Fitting a nanobody to the helices of PNPL.19

How can a binder grip a helical surface where greasy side chains lie beside charged ones? This site on PNPL.19, from Nocardiopsis, mixes leucine, isoleucine and alanine with acids, arginine and hydroxyl groups. Covering the nonpolar parts is generally favorable, but a polar group stripped of water needs a new partner.

The target sequence: MNSTVITSFGYRHPGGIPTNADLVVDLRHRLYNPPEDPKVRAAMVAATGLEEHVRAYVLATDGADEVISEILAAMDTLRAQKGRPLRVAIGCQGGRHRSVVIAAEVASATGATVVHRDVTLPVIR

The starting nanobody: EVQLVESGGGVVQPGGSLRLSCVASRITFGIEPMAWYRQTPGNQRDWLATILDTGRAYYADSVKGRFTVSRDNAKNTVYLQMNSLRPEDTALYYCRDYTDDYWGQGTLVTVSS

Predicted complex (target, then binder):
Amino acid sequence: MNSTVITSFGYRHPGGIPTNADLVVDLRHRLYNPPEDPKVRAAMVAATGLEEHVRAYVLATDGADEVISEILAAMDTLRAQKGRPLRVAIGCQGGRHRSVVIAAEVASATGATVVHRDVTLPVIR
Amino acid sequence: EVQLVESGGGVVQPGGSLRLSCVASRITFGIEPMAWYRQTPGNQRDWLATILDTGRAYYADSVKGRFTVSRDNAKNTVYLQMNSLRPEDTALYYCRDYTDDYWGQGTLVTVSS
């Protein structure tokens, strides 16, 4: 039985860090890789991490595999220490791209449930 | 129920290589994440590597670059290729199915001169 929950969120949103998290992962300064072409960047802003091309872009970013591996190792240590399912919060600035993709991948790798808190909310400028 | 059987362990000298296998008994293999762990006496099991149904793999720092996880869904099998083995890699190695929270019985790897 795996009732661990991984929540993606955006630091810019007024909800702040999800409450009662056992682990908070801050991606604001990791995996930042905006496309250089302004037209491509605008299209990315309009999309979300629920879309395959955004997912592929985030996962191809240098350091993505390392970030995911670090999260998986931290989760394993914490679950062993606590002996219960975890609540994991993974955040980026807007909560629509990096945190969505990374949270989904971590959930897939661990059989956990994923919740995307801010992915459908309006872009905060 | 899922039954997981590890094999391929043995005695090897430092710097050597071994390939471990984990065979799953259920036909739904291939949609579940599978992981490798190891355990030394008196310690908890340590996570080593996970492979997803997509083929993407993630590794603990202690084995990154030396160990490679792979899967063959047609054979319901997950592999762990272990290269550049060290005495500290001596352990009982387990595979795990996260979806049903099952573990194998383990296969022993001894790295010794």
């Amino acid at each position: 039985m795996n009732s661990t929950v991984i929540t993606s969120f955006g630091y810019r949103h007024p909800g702040g860090i999800p409450t009662n998290a056992d682990l908070v992962v801050d991606l604001r300064h990791r995996l930042y890789n905006p496309p250089e072409d302004p037209k491509v960047r605008a299209a990315m802003v309009a999309a979300t991490g629920l879309e395959e091309h955004v997912r592929a872009y985030v996962l191809a970013t240098d350091g993505a595999d390392e970030v995911i591996s670090e999260i998986l190792a931290a989760m394993d240590t914490l679950r062993a220490q606590k002996g219960r399912p975890l609540r994991v919060a993974i955040g980026c600035q807007g909560g629509r791209h990096r945190s969505v993709v990374i949270a989904a991948e971590v959930a897939s790798a661990t059989g956990a449930t994923v919740v995307h808190r801010d992915v459908t909310l309006p872009v905060i400028r | 129920e899922v039954q997981l059987v590890e094999s391929g362990g043995g005695v090897v000298q430092p710097g050597g290589s071994l390939r471990l296998s984990c065979v799953a008994s259920r036909i739904t293999f291939g949609i579940e994440p599978m992981a490798w762990y190891r355990q030394t006496p008196g310690n908890q099991r340590d996570w080593l590597a996970t492979i997803l149904d997509t083929g993407r793999a993630y590794y603990a720092d202690s084995v990154k670059g030396r160990f490679t996880v792979s899967r063959d869904n047609a054979k319901n099998t997950v592999y762990l290729q272990m290269n550049s083995l060290r005495p500290e890699d001596t352990a009982l190695y387990y595979c795990r199915d996260y979806t049903d929270d099952y573990w194998g019985q383990g296969t022993l790897v001894t790295v010794s001169s």

No experiment stands behind these structures or binding outcomes; all are predictions. Numbering runs sequentially along each chain, without an antibody scheme.

Initially, the binder's CDR2 loop supplies most contacts. Its Tyr58 lies against target Asp65, Ile68, Leu72 and Glu105, hydrogen bonding to the last, while its Arg56 forms salt bridges with both acids. Framework Trp47 covers target Leu72, Ala73 and Asp76. Each candidate carries mutations in the binder and is compared with the working design, the best so far.

1. Q: With leucine 52 to arginine, arginine 56 to glycine and tyrosine 98 to glutamine, would the binder hold the target more firmly? A: No, far less firmly, the prediction says. No reliable pose emerges. Glycine cannot make Arg56's salt bridges, and a long cation may suit target Ser108 and Ala109 less well than Leu52 does.

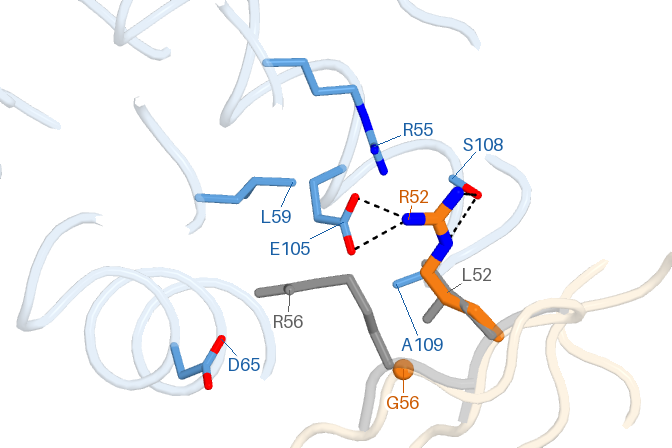
Leucine 52 to arginine and arginine 56 to glycine near target Asp65, Glu105 and Ala109, with old side chains gray, new ones orange and target residues blue. Here and below, any dashes link polar atoms that lie close in one sampled model; only those that persist from model to model count as bonds in the text.

2. Q: Do proline 33 to aspartate, leucine 52 to histidine and tyrosine 59 to tryptophan disrupt association? A: Yes, predicted association is severely disrupted. The binder cannot be placed with confidence. Pro33 and Leu52 both rest on target Ala109, whose methyl group presumably offers little to polar replacements.

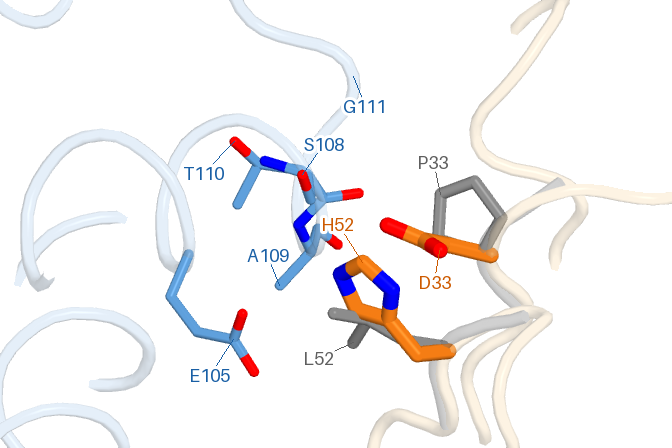
Leucine 52 to histidine and proline 33 to aspartate, overlaid on the earlier pose near target Ser108 and Ala109.

3. Q: Would leucine 52 to methionine, tyrosine 58 to phenylalanine and aspartate 101 to asparagine leave binding any different? A: Yes, it is predicted to be far weaker. These conservative mutations leave no dependable pose. Phenylalanine lacks the hydroxyl for target Glu105, and methionine is more flexible than leucine; either could matter. Asp101 only grazes target Met1.

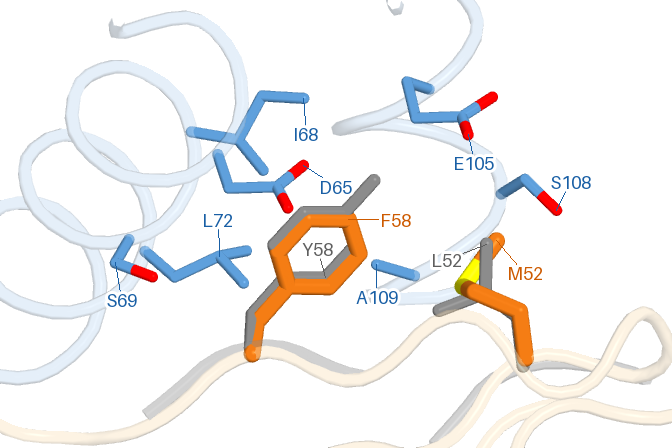
Tyrosine 58 to phenylalanine and leucine 52 to methionine near target Leu72, Glu105 and Ala109.

4. Q: Would proline 33 to threonine, threonine 50 to isoleucine and tyrosine 58 to lysine give a firmer hold? A: No, the modelled hold is much looser. The pose is uncertain. Lysine could pair with the target's acids, but probably cannot cover Ile68 and Leu72 as a ring does. The other mutations alter two residues touching target Ala109.

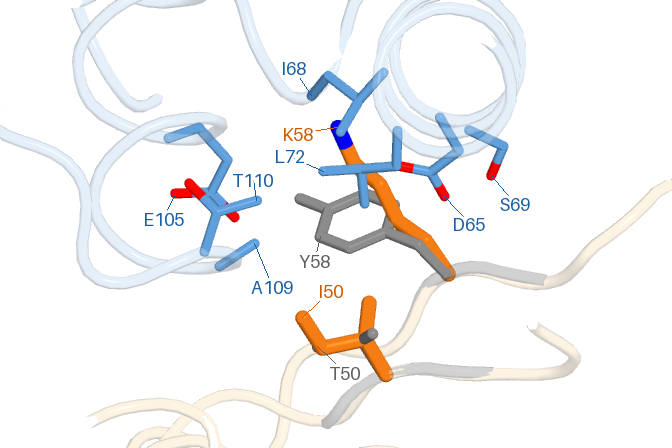
Tyrosine 58 to lysine and threonine 50 to isoleucine, superimposed on the earlier pose near target Ile68, Leu72 and Ala109.

5. Q: Do isoleucine 31 to leucine, aspartate 53 to asparagine and tyrosine 98 to valine disrupt association? A: No, predicted association is promoted, and this becomes the working design. In CDR3, the smaller Val98 rests on target Thr110 as tyrosine did, so that contact needs no ring. Positions 31 and 53 make no lasting contact before or after. Binder Leu52 gains packing on target Glu105, while Pro33 leaves Ala109 and binder Asp46 nears the like-charged Asp76. Removing Asp53's charge might help beside an acidic surface, but no mutation can be credited alone.

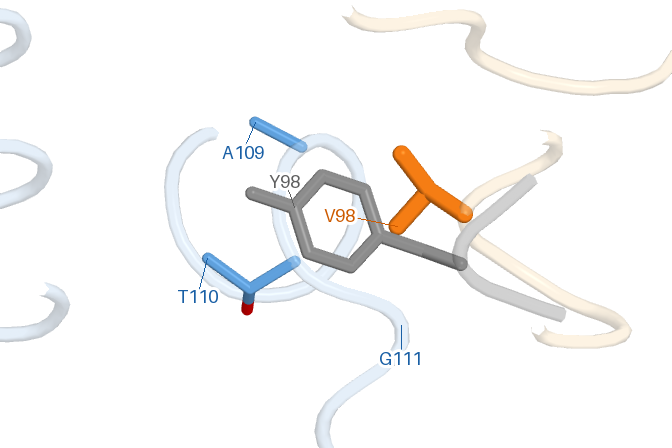
Tyrosine 98 to valine beside target Ala109, Thr110 and Gly111.

6. Q: Would leucine 52 to threonine, arginine 56 to phenylalanine and tyrosine 59 to histidine change binding? A: Yes, computed binding is far weaker. Thr52 keeps target Ala109 but loses Glu105. Phe56 gives up both salt bridges and the contact with target Leu59, merely brushing Arg55 and Glu105. His59 retains the hydrogen bond to target Ser69, which uses the backbone. Binder Tyr37 gains a bond to Asp76 as Gln44 leaves Ala80, suggesting a shifted fit.

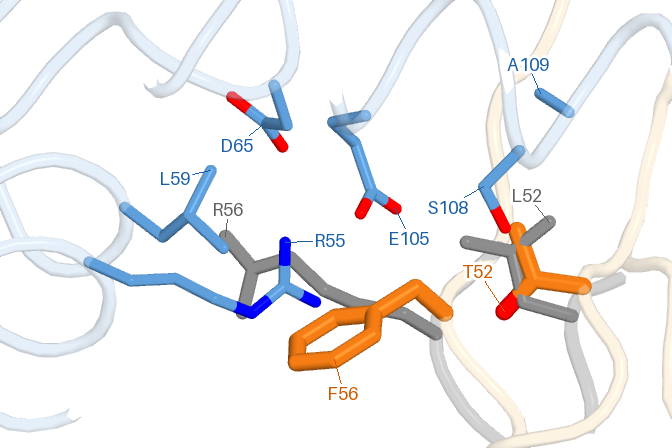
Leucine 52 to threonine and arginine 56 to phenylalanine near target Leu59, Asp65, Glu105 and Ala109.

7. Q: With leucine 52 to phenylalanine, tyrosine 58 to phenylalanine and aspartate 101 to serine, would the binder hold more firmly? A: No, it is expected to hold far less firmly. No trustworthy pose results. Both positions touching target Glu105 change: one grows bulkier and the other loses its hydroxyl, plausibly spoiling the fit.

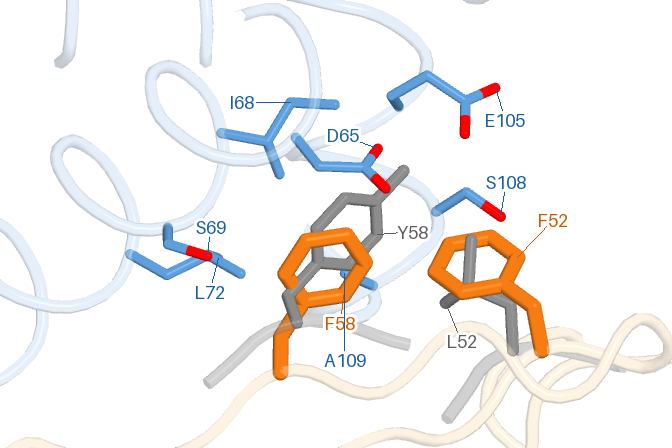
Tyrosine 58 and leucine 52, each to phenylalanine, near target Ile68, Glu105 and Ala109.

8. Q: Do proline 33 to serine, tyrosine 58 to glutamate and aspartate 101 to glutamate disrupt association? A: Yes, severely, according to the prediction. The binder has no settled placement. Glu58 would put negative charge near target Asp65 and Glu105, a likelier problem than changes at two positions that hardly reach the target.

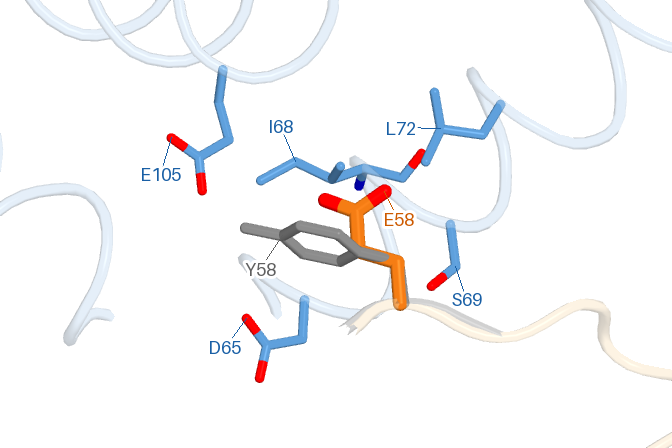
Tyrosine 58 to glutamate, set onto the earlier pose near target Asp65 and Glu105.

9. Q: Would tyrosine 58 to valine, threonine 99 to glutamate and aspartate 101 to glutamate alter binding? A: Yes, predicted binding is much weaker. The model offers no credible pose. Valine is greasy but probably too short to span target Leu72 and Glu105, and its side chain cannot hydrogen bond. Thr99 has no stable contact to lose.

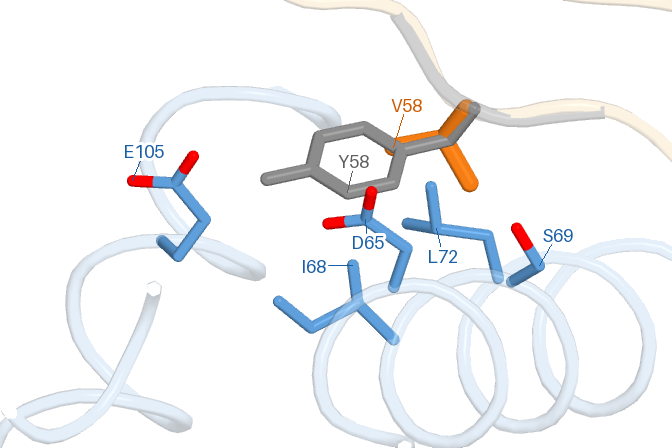
Tyrosine 58 to valine, overlaid on the earlier pose near target Ile68, Leu72 and Glu105.

10. Q: Would tyrosine 58 to alanine, threonine 99 to aspartate and aspartate 101 to phenylalanine tighten the hold? A: No, the computed hold loosens greatly. The pose is again unresolved. Alanine would leave target Ile68 and Leu72 uncovered, and a new ring at peripheral position 101 apparently cannot compensate.

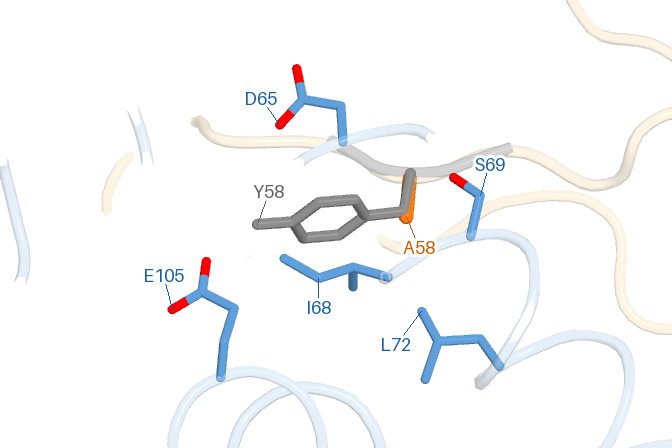
Tyrosine 58 to alanine, superimposed on the earlier pose near target Ile68 and Leu72.

11. Q: Do glutamate 32 to serine, proline 33 to alanine and threonine 99 to glutamine disrupt association? A: No, modelled association is promoted, and this becomes the working design. Gln99 hydrogen bonds to the backbone of target Ser108, which the shorter threonine does not. In CDR1, Ala33 lightly touches Ser108 and Ala109, where proline only skims Ser108. Position 32 loses a charge and stays clear of the target. The new bond is a plausible contributor, though its effect is not isolated.

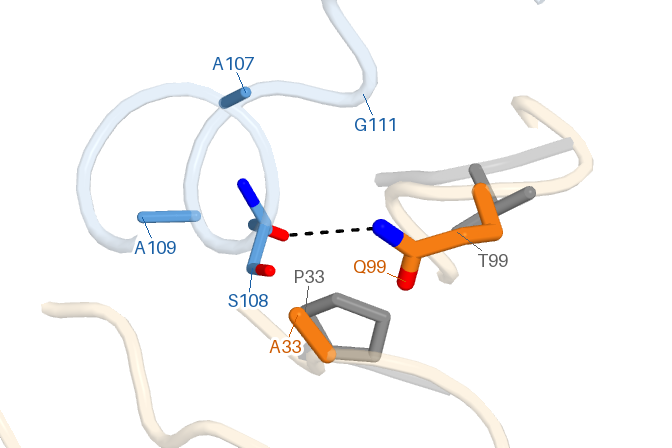
Threonine 99 to glutamine and proline 33 to alanine near target Ser108 and Ala109.

12. Q: Would threonine 54 to glutamate, arginine 56 to tyrosine and glutamine 99 to methionine leave binding any different? A: Yes, it is predicted to be far weaker. Met99 loses the bond to target Ser108. Glu54, at a previously free position, forms a salt bridge with target Arg55 but approaches Glu105, which may repel it. Tyr56 keeps the packing on target Leu59, by now Arg56's only steady contact, but removes a positive charge near the acids.

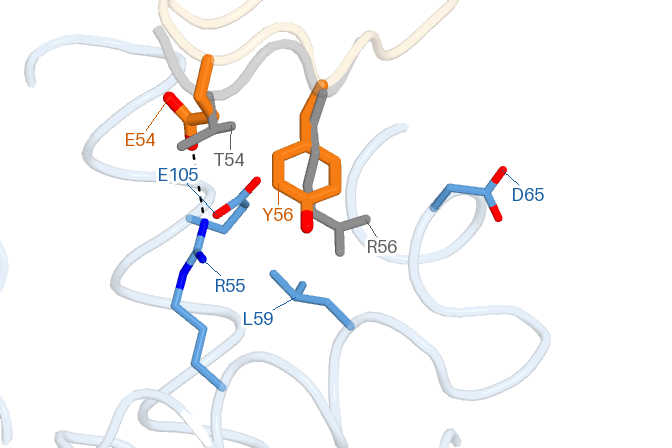
Arginine 56 to tyrosine and threonine 54 to glutamate near target Arg55, Leu59 and Glu105.

13. Q: With arginine 56 to isoleucine, tyrosine 58 to glycine and tyrosine 59 to asparagine, would the binder hold more firmly? A: No, the predicted grip is much weaker. No convincing pose appears. Isoleucine might still meet target Leu59, but glycine has no side chain to replace Tyr58's broad contact.

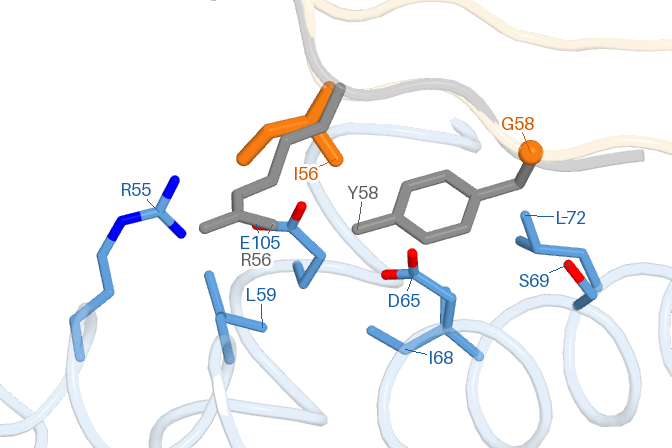
Arginine 56 to isoleucine and tyrosine 58 to glycine, set onto the earlier pose near target Leu59, Ile68 and Leu72.

14. Q: Do alanine 33 to proline, leucine 52 to phenylalanine and tyrosine 58 to alanine disrupt association? A: Yes, computed association suffers greatly. The binder's placement is unreliable. Proline occurs in earlier working designs, so suspicion falls more on crowding near target Ser108 and Ala109 and a gap over Leu72.

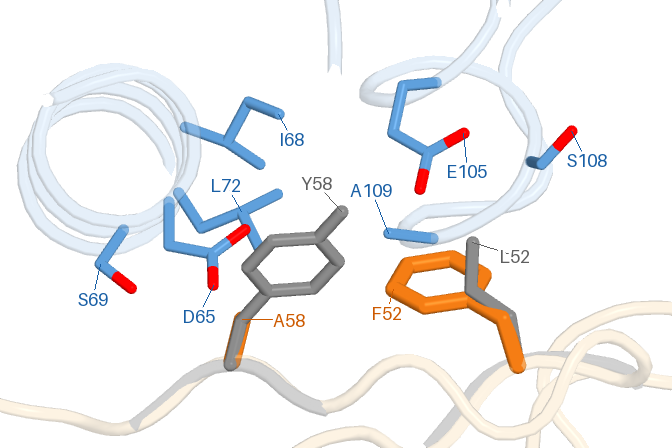
Tyrosine 58 to alanine and leucine 52 to phenylalanine, overlaid on the earlier pose near target Leu72, Ser108 and Ala109.

15. Q: Would threonine 54 to glutamate, tyrosine 58 to aspartate and tyrosine 59 to glycine change binding? A: Yes, expected binding is far weaker. The pose cannot be trusted. Two new acids would face the target's acidic patch, and glycine may loosen the backbone that bonds to target Ser69.

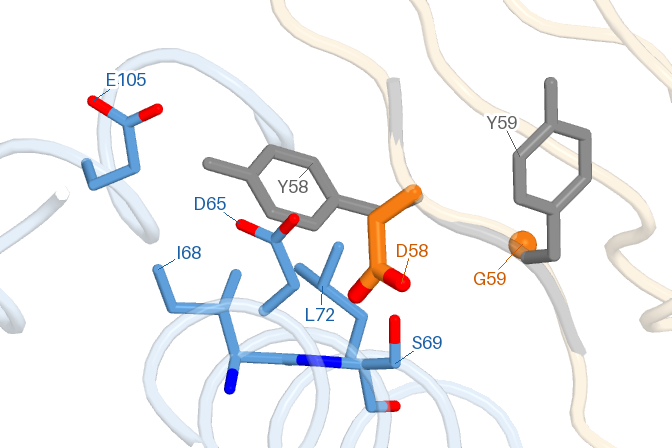
Tyrosine 58 to aspartate and tyrosine 59 to glycine, superimposed on the earlier pose near target Asp65, Ser69 and Glu105.

16. Q: Would threonine 50 to glutamine, threonine 54 to tyrosine and tyrosine 58 to phenylalanine give a firmer hold? A: No, the modelled hold is far less firm. Gln50 trades packing on target Ala109 for a bond to its backbone, and Tyr54 bonds to target Arg55 and Glu105. Phe58 still covers Ile68 and Leu72 but loses Glu105, as does binder Leu52. Binder Tyr37 gains a bond to Asp76, while Trp47 loses its own and Gln44 leaves Ala80. The new bonds apparently do not repay the losses.

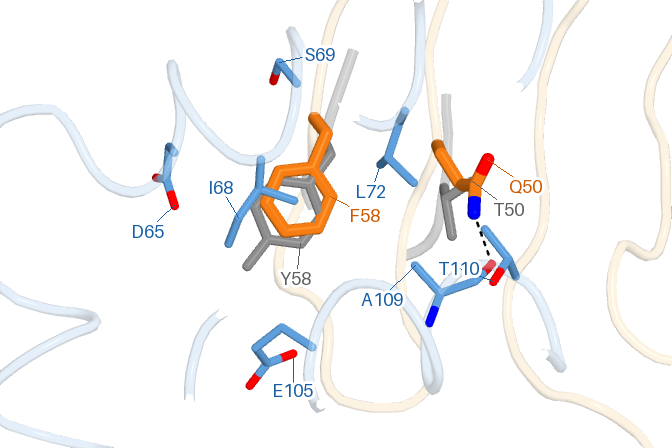
Tyrosine 58 to phenylalanine and threonine 50 to glutamine near target Leu72, Glu105 and Ala109.

Candidate 11 is the best overall, with a confidently modelled interface and far better predicted binding than the start. It carries Leu31, Asn53 and Val98 from candidate 5, plus Ser32, Ala33 and Gln99.

The final sequence: EVQLVESGGGVVQPGGSLRLSCVASRITFGLSAMAWYRQTPGNQRDWLATILNTGRAYYADSVKGRFTVSRDNAKNTVYLQMNSLRPEDTALYYCRDVQDDYWGQGTLVTVSS

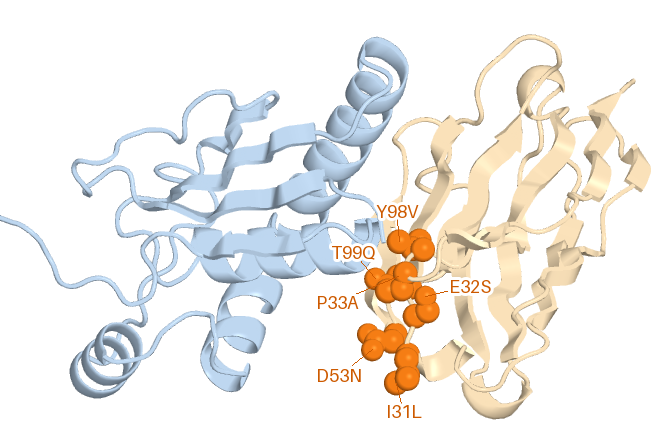
The final complex, with the target pale blue, the binder pale orange and side chains that differ from the start as orange spheres.

What does this target want? The predictions favor tyrosine at binder position 58, with a ring for target Ile68 and Leu72 and a hydroxyl for Glu105. They favor a medium aliphatic leucine at 52 and a compact threonine at 50 against Ala109, arginine at 56 over Leu59 near the acids, and a backbone at 59 positioned to bond with Ser69. Trp47, never varied, covers target Leu72, Ala73 and Asp76. At the edge, they favor a small valine at 98 on Thr110 and a polar glutamine at 99 that reaches the Ser108 backbone.

They disfavor adding acids near target Asp65 and Glu105, or trading established packing for extra hydrogen bonds. Every candidate replacing binder Leu52, Arg56 or Tyr58 is predicted to bind far worse, even with conservative substitutions. Because mutations always come in groups, these preferences remain inferences.